Reviewing a minibinder against a prenyltransferase toroid protein

The target is a prenyltransferase alpha-alpha toroid domain-containing protein from Endopterygota.

Target sequence: MEAHGGYAFCGMSALVILQKGHLIDQQAFLRWLVQRQMKLEGGFQGRTNKLVDGCYSFWQGGTFPLIYLLLDKAGNTPKHHLFDERALQEYLLICCQNPNGGLIDKPGKHRDIFHTCYTLSGLSVAQRFLNQKRVLGSYRNELIETHPLYNVRPDLARKALLHFNNLGVPKRHVNVDT

Starting binder sequence: EEFRFLENPENATDEQYRLVIIDLRRTSREMDSMSPAQLRAALRDIRRGRSPFRSFALRSPRFRQQIIFLVERRLE

Predicted complex (target, then binder):
């Protein structure tokens, strides 16, 4: 059974794209999402009663910017990250780096491209909120911003959207230029 | 049996893994209050088989490498 965090991210992405965020109990979902951050470890678990995993810094941590879009539309704009972004960065920097390069699930695990990608993406999310940045350790740890839906640079996401719109196929509106 | 997971973390129980993560986070916080000279002395102690931190993870060759990495990153 796949972890609930992956489904949470995909489901929330779909609701944002379809502009159907009003169809869920946003407060109940937010409560569940916040509770996936492990108090002592600092990282996120994929579902209740499971261990922390570096990749859930994206699947769970990366879902926060998506729920923020829904909360903002509902008039409930957050003033700061709704998870402990310092604790998440600490977990990733302390526990999820392979000494020979790359990122890992947790100490003692082997590096791989999946964990390197998603752990870095989650770190990027944790380093910023609106116009504020908080980069733990060295300023050299700062990562580039990523698009909350597509997990690529925002300028590349915009380029792709412009390209496909120019192919002459009408599309319904999507919320990808925010 | 307890030392077994320190040599092979793939066999660690969930609780053993949580204890390692908590240990590493606490040990890393100790490093934040250390001078470069103290950090270099800690590296020398680790390489000589001594324990400059109250960390059980230092008993494991694999987790010891994580602690060495964290010290070295602070010196760079």
């Amino acid at each position: 059974m796949e972890a609930h965090g992956g489904y949470a991210f995909c489901g929330m992405s779909a609701l944002v794209i379809l502009q159907k965020g009003h169809l869920i109990d946003q407060q109940a979902f937010l409560r569940w999402l916040v509770q996936r951050q492990m108090k002592l470890e600092g990282g996120f678990q994929g579902r209740t009663n499971k261990l922390v995993d570096g990749c859930y810094s994206f699947w769970q941590g990366g879902t926060f910017p998506l729920i923020y879009l829904l909360l903002d539309k509902a008039g409930n704009t957050p003033k700061h990250h709704l998870f402990d972004e310092r604790a998440l960065q600490e977990y990733l920097l302390i526990c999820c780096q392979n000494p020979n390069g790359g990122l890992i699930d947790k100490p003692g695990k082997h590096r791989d491209i999946f964990h390197t990608c998603y752990t870095l993406s989650g770190l990027s999310v944790a380093q910023r909120f609106l116009n504020q940045k908080r980069v733990l350790g060295s300023y050299r740890n700062e990562l580039i911003e990523t698009h909350p839906l597509y997990n690529v640079r925002p300028d590349l996401a915009r380029k792709a959207l412009l390209h496909f719109n120019n192919l002459g196929v009408p599309k319904r509106h999507v919320n990808v230029d925010t | 049996e307890e030392f077994r997971f320190l040599e092979n973390p793939e066999n660690a129980t969930d609780e053993q893994y949580r204890l390692v993560i908590i240990d590493l986070r606490r040990t890393s916080r100790e490093m934040d209050s250390m001078s470069p000279a103290q950090l270099r002395a800690a590296l020398r102690d680790i390489r000589r088989g001594r324990s400059p931190f109250r960390s059980f993870a230092l008993r494991s060759p694999r987790f010891r490498q994580q602690i060495i990495f964290l010290v070295e990153r602070r010196l760079e």

Every structure and effect described here comes from a model's prediction of the interface, and none is measured.

The first design puts threonine in place of the binder's Arg18 and tryptophan in place of its Glu76. Arg18, on helix 1, forms a salt bridge with target Glu41 and lies against target Leu51, while Glu76, at the chain's end, only grazes target Arg140. Computed binding goes down. Thr18 hydrogen bonds to Glu41 and touches target Leu40, and Trp76 rests on Arg140. Losing the charge pair may outweigh these gains, though the two edits cannot be judged separately.

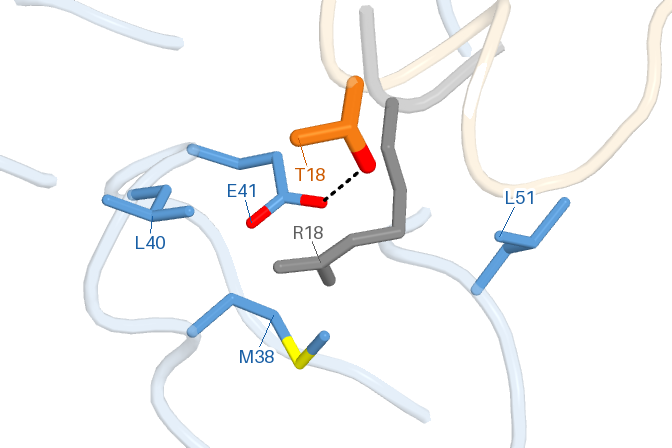
Threonine (orange) in place of Arg18 (gray), with target Met38, Leu40, Glu41 and Leu51 in blue. The close-ups each come from a single predicted structure, whose polar contacts are dashed; the text goes by what most predictions agree on, which may be fewer bonds.

Again from the starting binder, the next design has arginine in place of Gln66, a helix 3 residue that hydrogen bonds to the target backbone at Ile94 and Gln97. It underperforms by a wide margin in silico. Arg66 keeps only the bond to Gln97, and binder Arg62 loses contact with target Gly108. The longer, charged side chain probably cannot place a hydrogen bond donor where Ile94 can accept it.

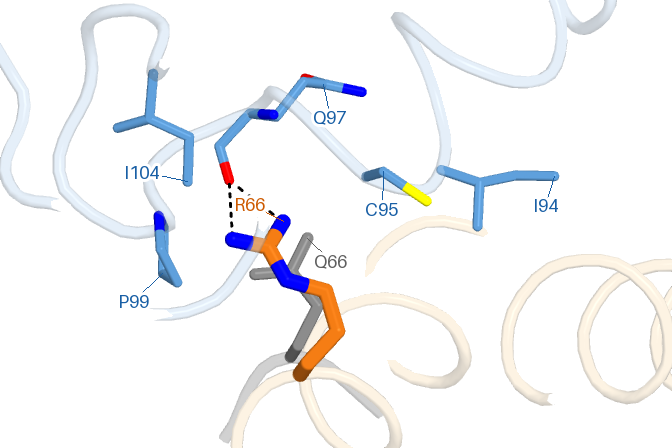
Arginine in place of Gln66, near target Ile94, Cys95 and Gln97.

Proline in place of Leu24 changes a helix 1 residue that rests on target Pro107. Computed binding falls steeply, and the binder is no longer placed reliably on the target. Proline lacks the backbone amide hydrogen that a helix uses, so it likely distorts helix 1 as well as removing a nonpolar contact.

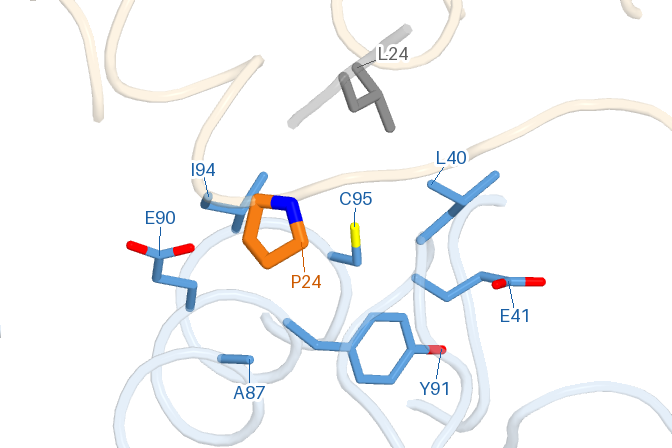
Proline in place of Leu24, laid onto the earlier design's pose, with target Glu90, Tyr91 and Ile94.

Histidine in place of Gln66 revisits the binder residue that bonds to the backbone of target Ile94 and Gln97. This design outperforms the start in silico and becomes the best design so far, so His66 is carried forward. The histidine keeps the bond to Ile94, gives up the one to Gln97 and settles against target Cys95. A compact ring that can both donate a hydrogen bond and pack seems to suit this spot. Together with the arginine result, this suggests that Ile94 is the more valuable backbone partner.

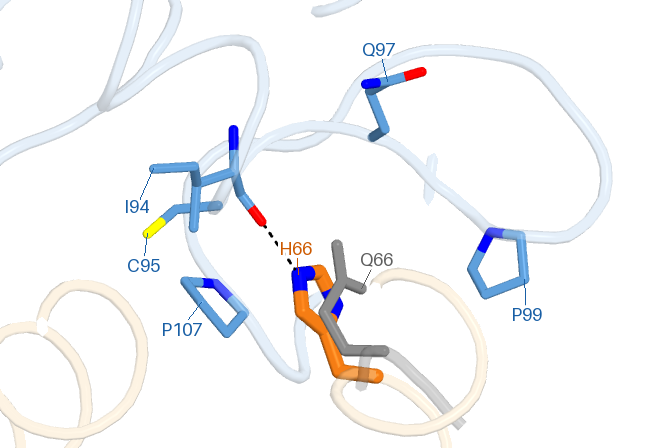
Histidine in place of Gln66, beside target Ile94, Cys95 and Gln97.

The next design combines tryptophan in place of Tyr17 with threonine in place of Phe69. In the best design so far, Tyr17 on helix 1 touches target Leu51, Lys106 and Lys109 and hydrogen bonds to the backbone of target Pro107. Phe69 on helix 3 covers target Gln97 and Pro99. Computed binding drops sharply, leaving no dependable arrangement to inspect. Tryptophan may be too bulky, threonine may cover too little surface, or both.

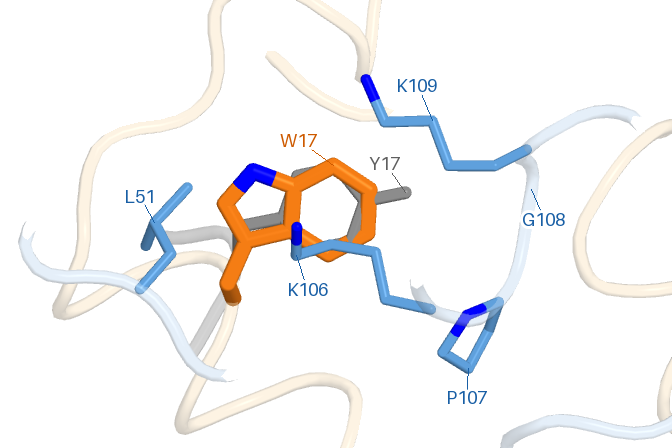
Tryptophan in place of Tyr17, with target Leu51, Lys106, Pro107 and Lys109.

Glycine goes in place of Arg18, which now lies against target Met38 and Leu51 while pairing with target Glu41. The design does far worse in silico than the best design so far, and its position on the target is uncertain. Glycine offers neither charge nor side-chain packing, and its flexibility may also loosen the helix.

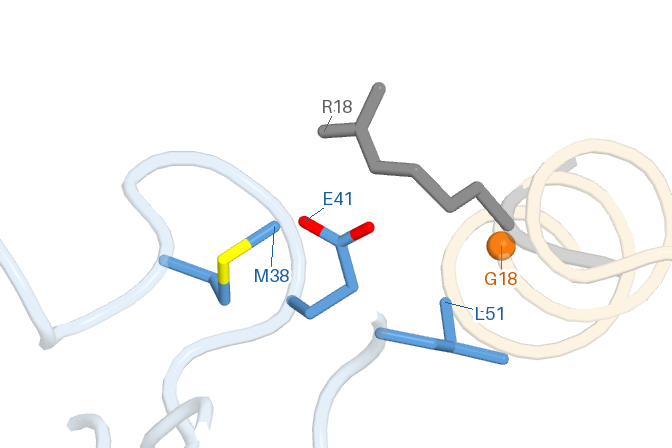
Glycine in place of Arg18, with target Met38, Glu41 and Leu51.

Threonine in place of Phe63 alters a helix 3 residue whose ring sits on target Pro107. The result is a large fall in computed binding. Thr63 makes no lasting contact with the target, and binder Tyr17 loses its hydrogen bond to the Pro107 backbone. Aromatic rings pack well against proline, and a short polar side chain probably cannot reach it.

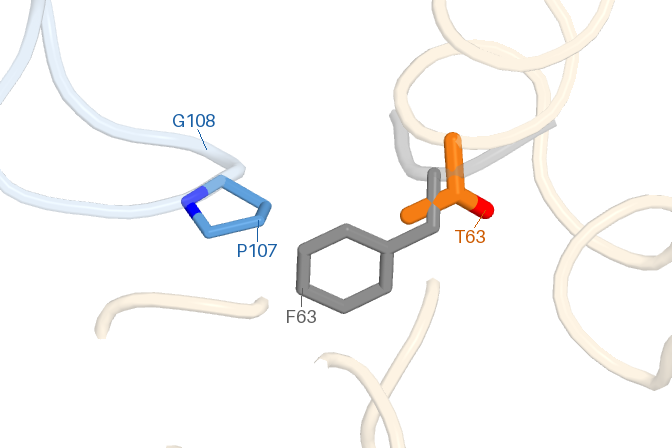
Threonine in place of Phe63, near target Pro107 and Gly108.

Another design has methionine in place of Ile21, which sits on helix 1 among target Glu41, Tyr91 and Lys106. It underperforms badly in silico and yields no trustworthy placement. Both residues are hydrophobic, so shape is the likely issue: a longer, flexible chain may not fit where compact, branched isoleucine does.

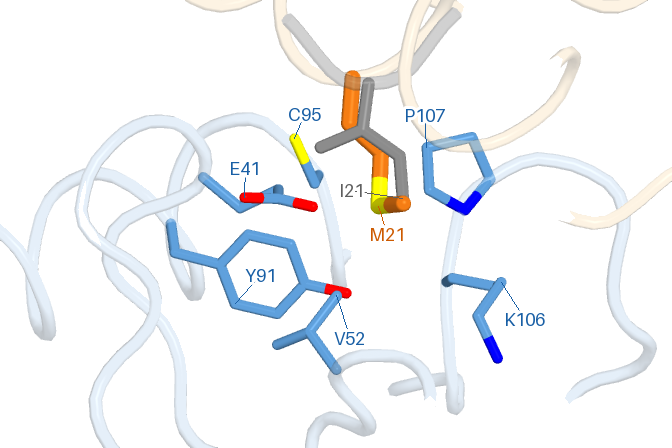
Methionine in place of Ile21, with target Glu41, Tyr91 and Lys106.

Isoleucine in place of Leu70 changes a helix 3 side chain that leans on target Ile94. Computed binding goes down. Ile70 only brushes Ile94, probably because branching nearer the backbone leaves less bulk at the tip, where the contact is made.

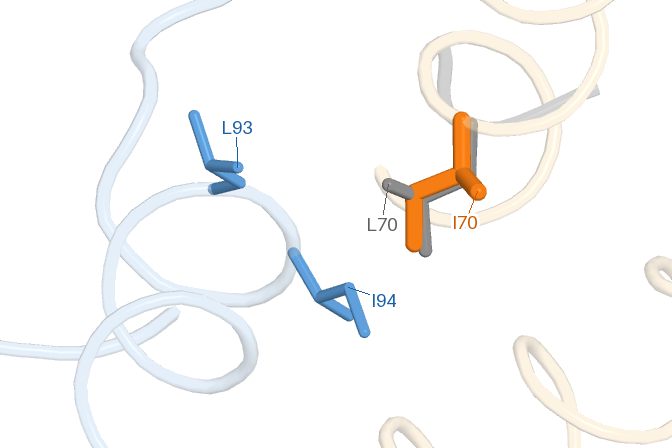
Isoleucine in place of Leu70, near target Leu93 and Ile94.

Target Ile94 also touches Ser28 on binder helix 1, and the next edit is leucine in place of that serine. In silico, the design falls far behind the best design so far. No reliable complex emerges to show why, but the gap beside Ile94 may admit only a small side chain.

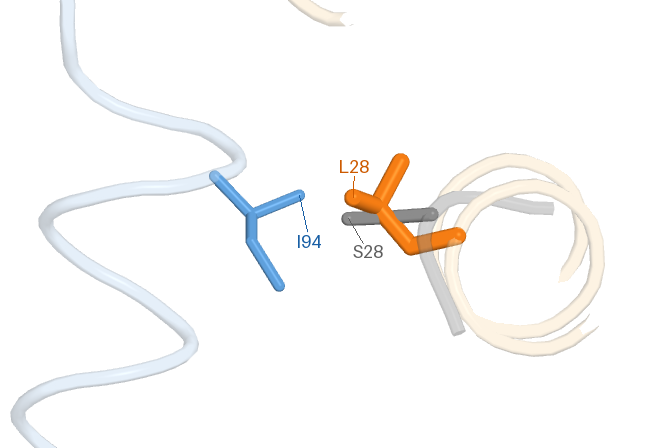
Leucine in place of Ser28, with target Ile94.

Alanine in place of Arg18 returns to the binder residue that pairs with target Glu41 and touches target Met38 and Leu51. Computed binding plunges, and the binder finds no well-defined position. Alanine favors helices, so flexibility alone is unlikely to explain the glycine result. The arginine side chain itself appears to matter.

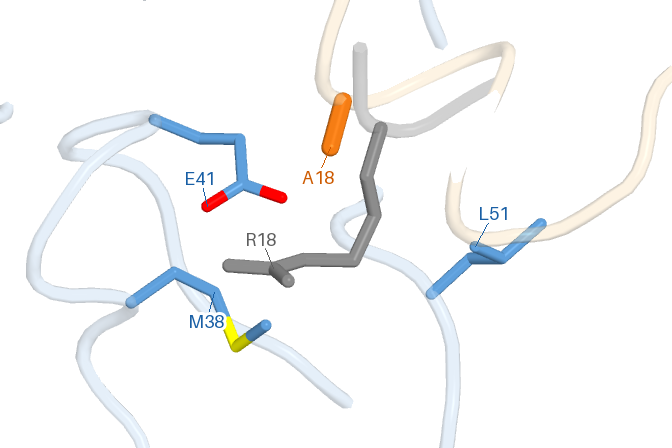
Alanine in place of Arg18, with target Met38, Glu41 and Leu51.

Next comes methionine in place of Phe63, the binder ring on target Pro107. The design underperforms in silico, though by less than the threonine version. Met63 still reaches Pro107. The order of the results suggests that nonpolar reach supplies part of the benefit here and a broad, flat ring supplies more.

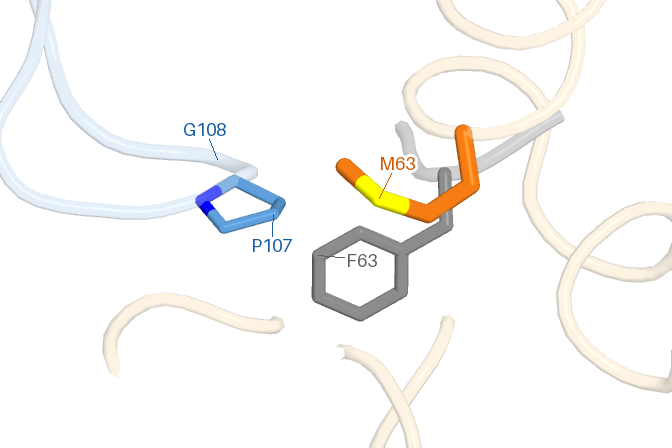
Methionine in place of Phe63, near target Pro107 and Gly108.

One design puts tryptophan in place of both Asp14 and Ile21 on helix 1. Asp14 touches target Leu51, and Ile21 meets target Glu41, Tyr91 and Lys106. Computed binding is much lower, with no convincing docked arrangement. Crowding at position 21 would agree with the methionine result there, but the share due to Trp14 is unknown.

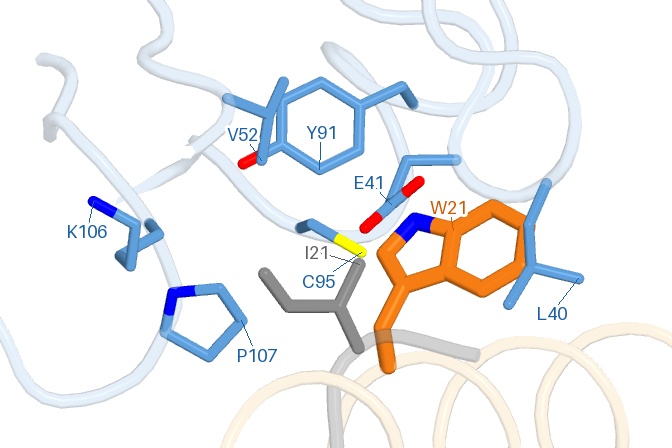
Tryptophan in place of Ile21, with target Glu41, Tyr91, Lys106 and Pro107.

Phenylalanine in place of Ile21 is then paired with tyrosine in place of Leu70. The isoleucine lies among target Glu41, Tyr91 and Lys106, and the leucine against target Ile94. This design underperforms heavily in silico, and its contacts cannot be read with confidence. A larger residue at position 21 is again a plausible cause, although Tyr70 could contribute.

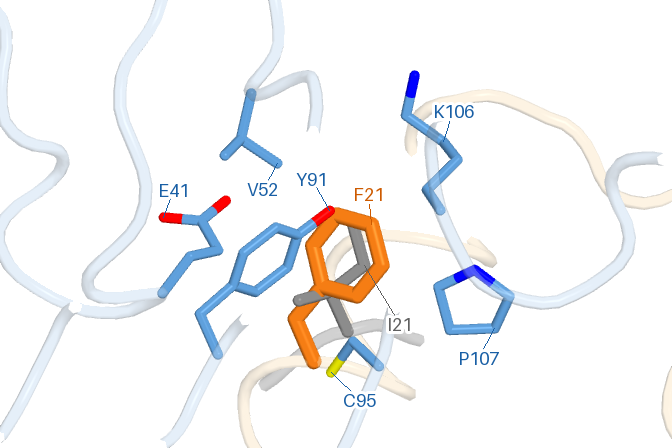
Phenylalanine in place of Ile21, with target Glu41, Tyr91, Cys95 and Lys106.

The next design has asparagine in place of Tyr17 and leucine in place of Phe69. Tyr17 spans target Leu51, Lys106 and Lys109 and bonds to the backbone of target Pro107, while Phe69 rests on target Gln97 and Pro99. Computed binding is essentially unchanged, and the edits are not kept. Asn17 touches only Lys106, Leu69 preserves the phenylalanine's contacts, and binder Val20 and Ile21 come to rest on Pro107. This repacking may offset what is lost, and neither aromatic ring appears indispensable.

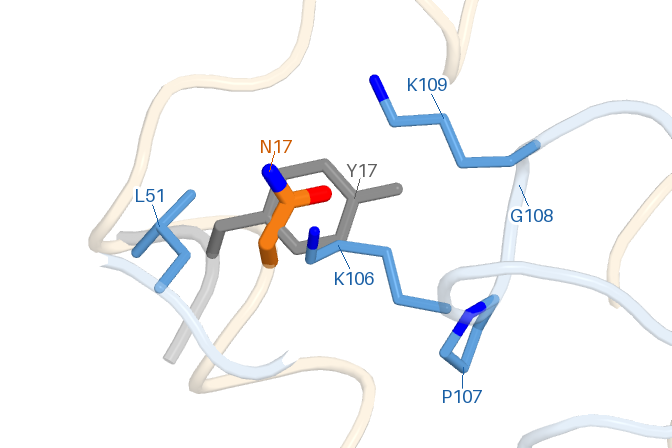
Asparagine in place of Tyr17, with target Leu51, Lys106, Pro107 and Lys109.

Isoleucine in place of Val20 comes together with methionine in place of Arg25, both on helix 1. Val20 has no consistent target contact. Arg25 hydrogen bonds to the target backbone at Leu40 and Glu41 and forms a salt bridge with target Glu90. Computed binding goes up, and both edits join His66 in the best design so far. Ile20 also lacks a consistent contact, whereas Met25 lies against target Glu90, Tyr91, Ile94 and Cys95. Covering this largely nonpolar patch may be worth more than polar bonds that compete with water. The contacts point to methionine, though neither edit is tested alone.

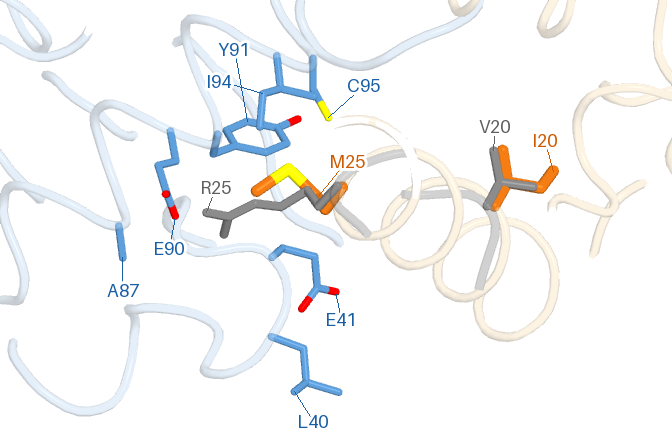
Methionine in place of Arg25 and isoleucine in place of Val20, with target Glu41, Glu90, Tyr91, Ile94 and Cys95.

On that background, asparagine goes in place of Arg18 and tyrosine in place of Phe63. Arg18 engages target Met38, Glu41 and Leu51, and Phe63 now covers target Pro107 and Gly108. A large loss of computed binding follows. Asn18 only skims Glu41 and Leu51. Tyr63 keeps the ring's contacts, but binder Tyr17 loses its bond to Pro107 and binder Arg62 leaves Gly108. The missing salt bridge fits the other results at position 18, although the added hydroxyl at position 63 may also disturb its neighbors.

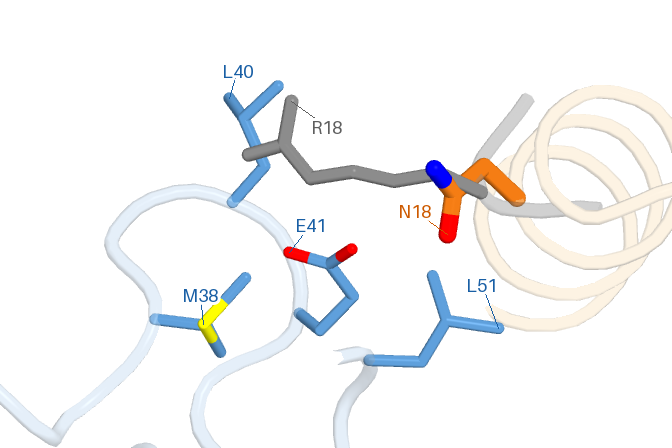
Asparagine in place of Arg18, with target Met38, Leu40, Glu41 and Leu51.

Another design puts arginine in place of Met25 and alanine in place of Arg62. Met25 covers target Glu90, Tyr91, Ile94 and Cys95, and Arg62 on helix 3 touches target Gly108. It underperforms the best design so far in silico. Arg25 regains its backbone bonds and salt bridge, while Ala62 makes no stable contact. Since Ile20 is still present, the result is consistent with a preference for methionine at position 25, but removing Arg62 could also account for it.

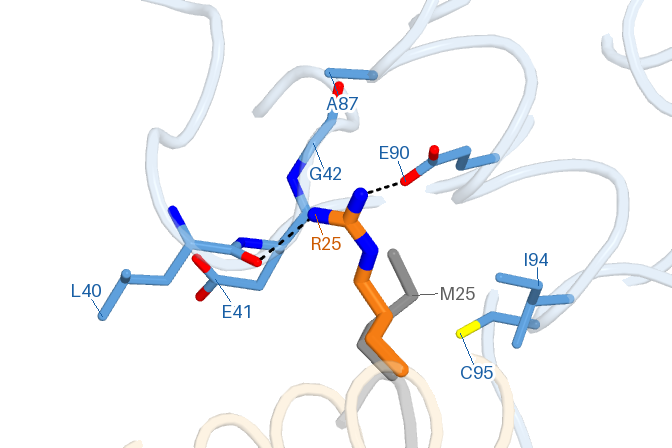
Arginine in place of Met25, with target Leu40, Glu41, Glu90 and Ile94.

The best design overall carries isoleucine in place of Val20, methionine in place of Arg25 and histidine in place of Gln66. It far outperforms the starting binder in silico, and its interface is predicted with confidence.

Final binder sequence: EEFRFLENPENATDEQYRLIIIDLMRTSREMDSMSPAQLRAALRDIRRGRSPFRSFALRSPRFRQHIIFLVERRLE

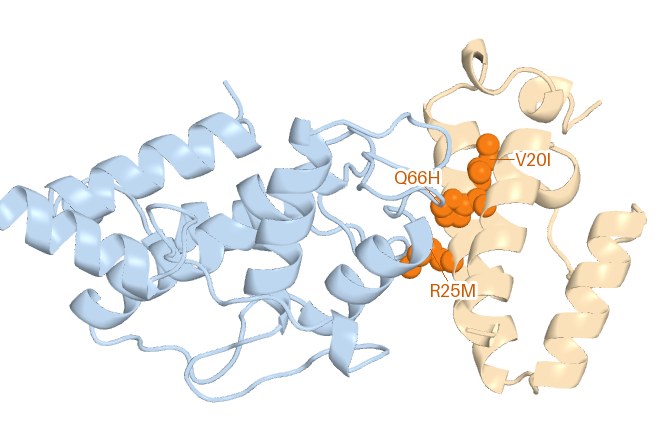
The whole final complex, with the target in pale blue, the binder in pale orange and the side chains that differ from the start as orange spheres.

The predictions favor a binder whose helices 1 and 3 cover the target helix from Glu90 to Cys95 and the target loops around Glu41 and Pro107. On binder helix 1, they favor a long, positive arginine at 18 to pair with target Glu41, a compact isoleucine at 21, a helix-compatible nonpolar residue such as leucine at 24, and a small residue at 28. Methionine at 25 appears to suit the patch around target Tyr91 and Ile94, although its gain is seen only alongside binder Ile20.

On binder helix 3, the predictions favor phenylalanine at 63 against target Pro107, histidine at 66 to bond to the backbone of target Ile94 and touch target Cys95, and leucine at 70 to reach the Ile94 side chain. Binder positions 17 and 69 allow some latitude, accepting asparagine with leucine but not tryptophan with threonine. The edits to avoid, on computed evidence, are shortening Arg18, enlarging Ile21 or Ser28, putting proline at 24, making position 63 small and polar, and placing arginine at 66.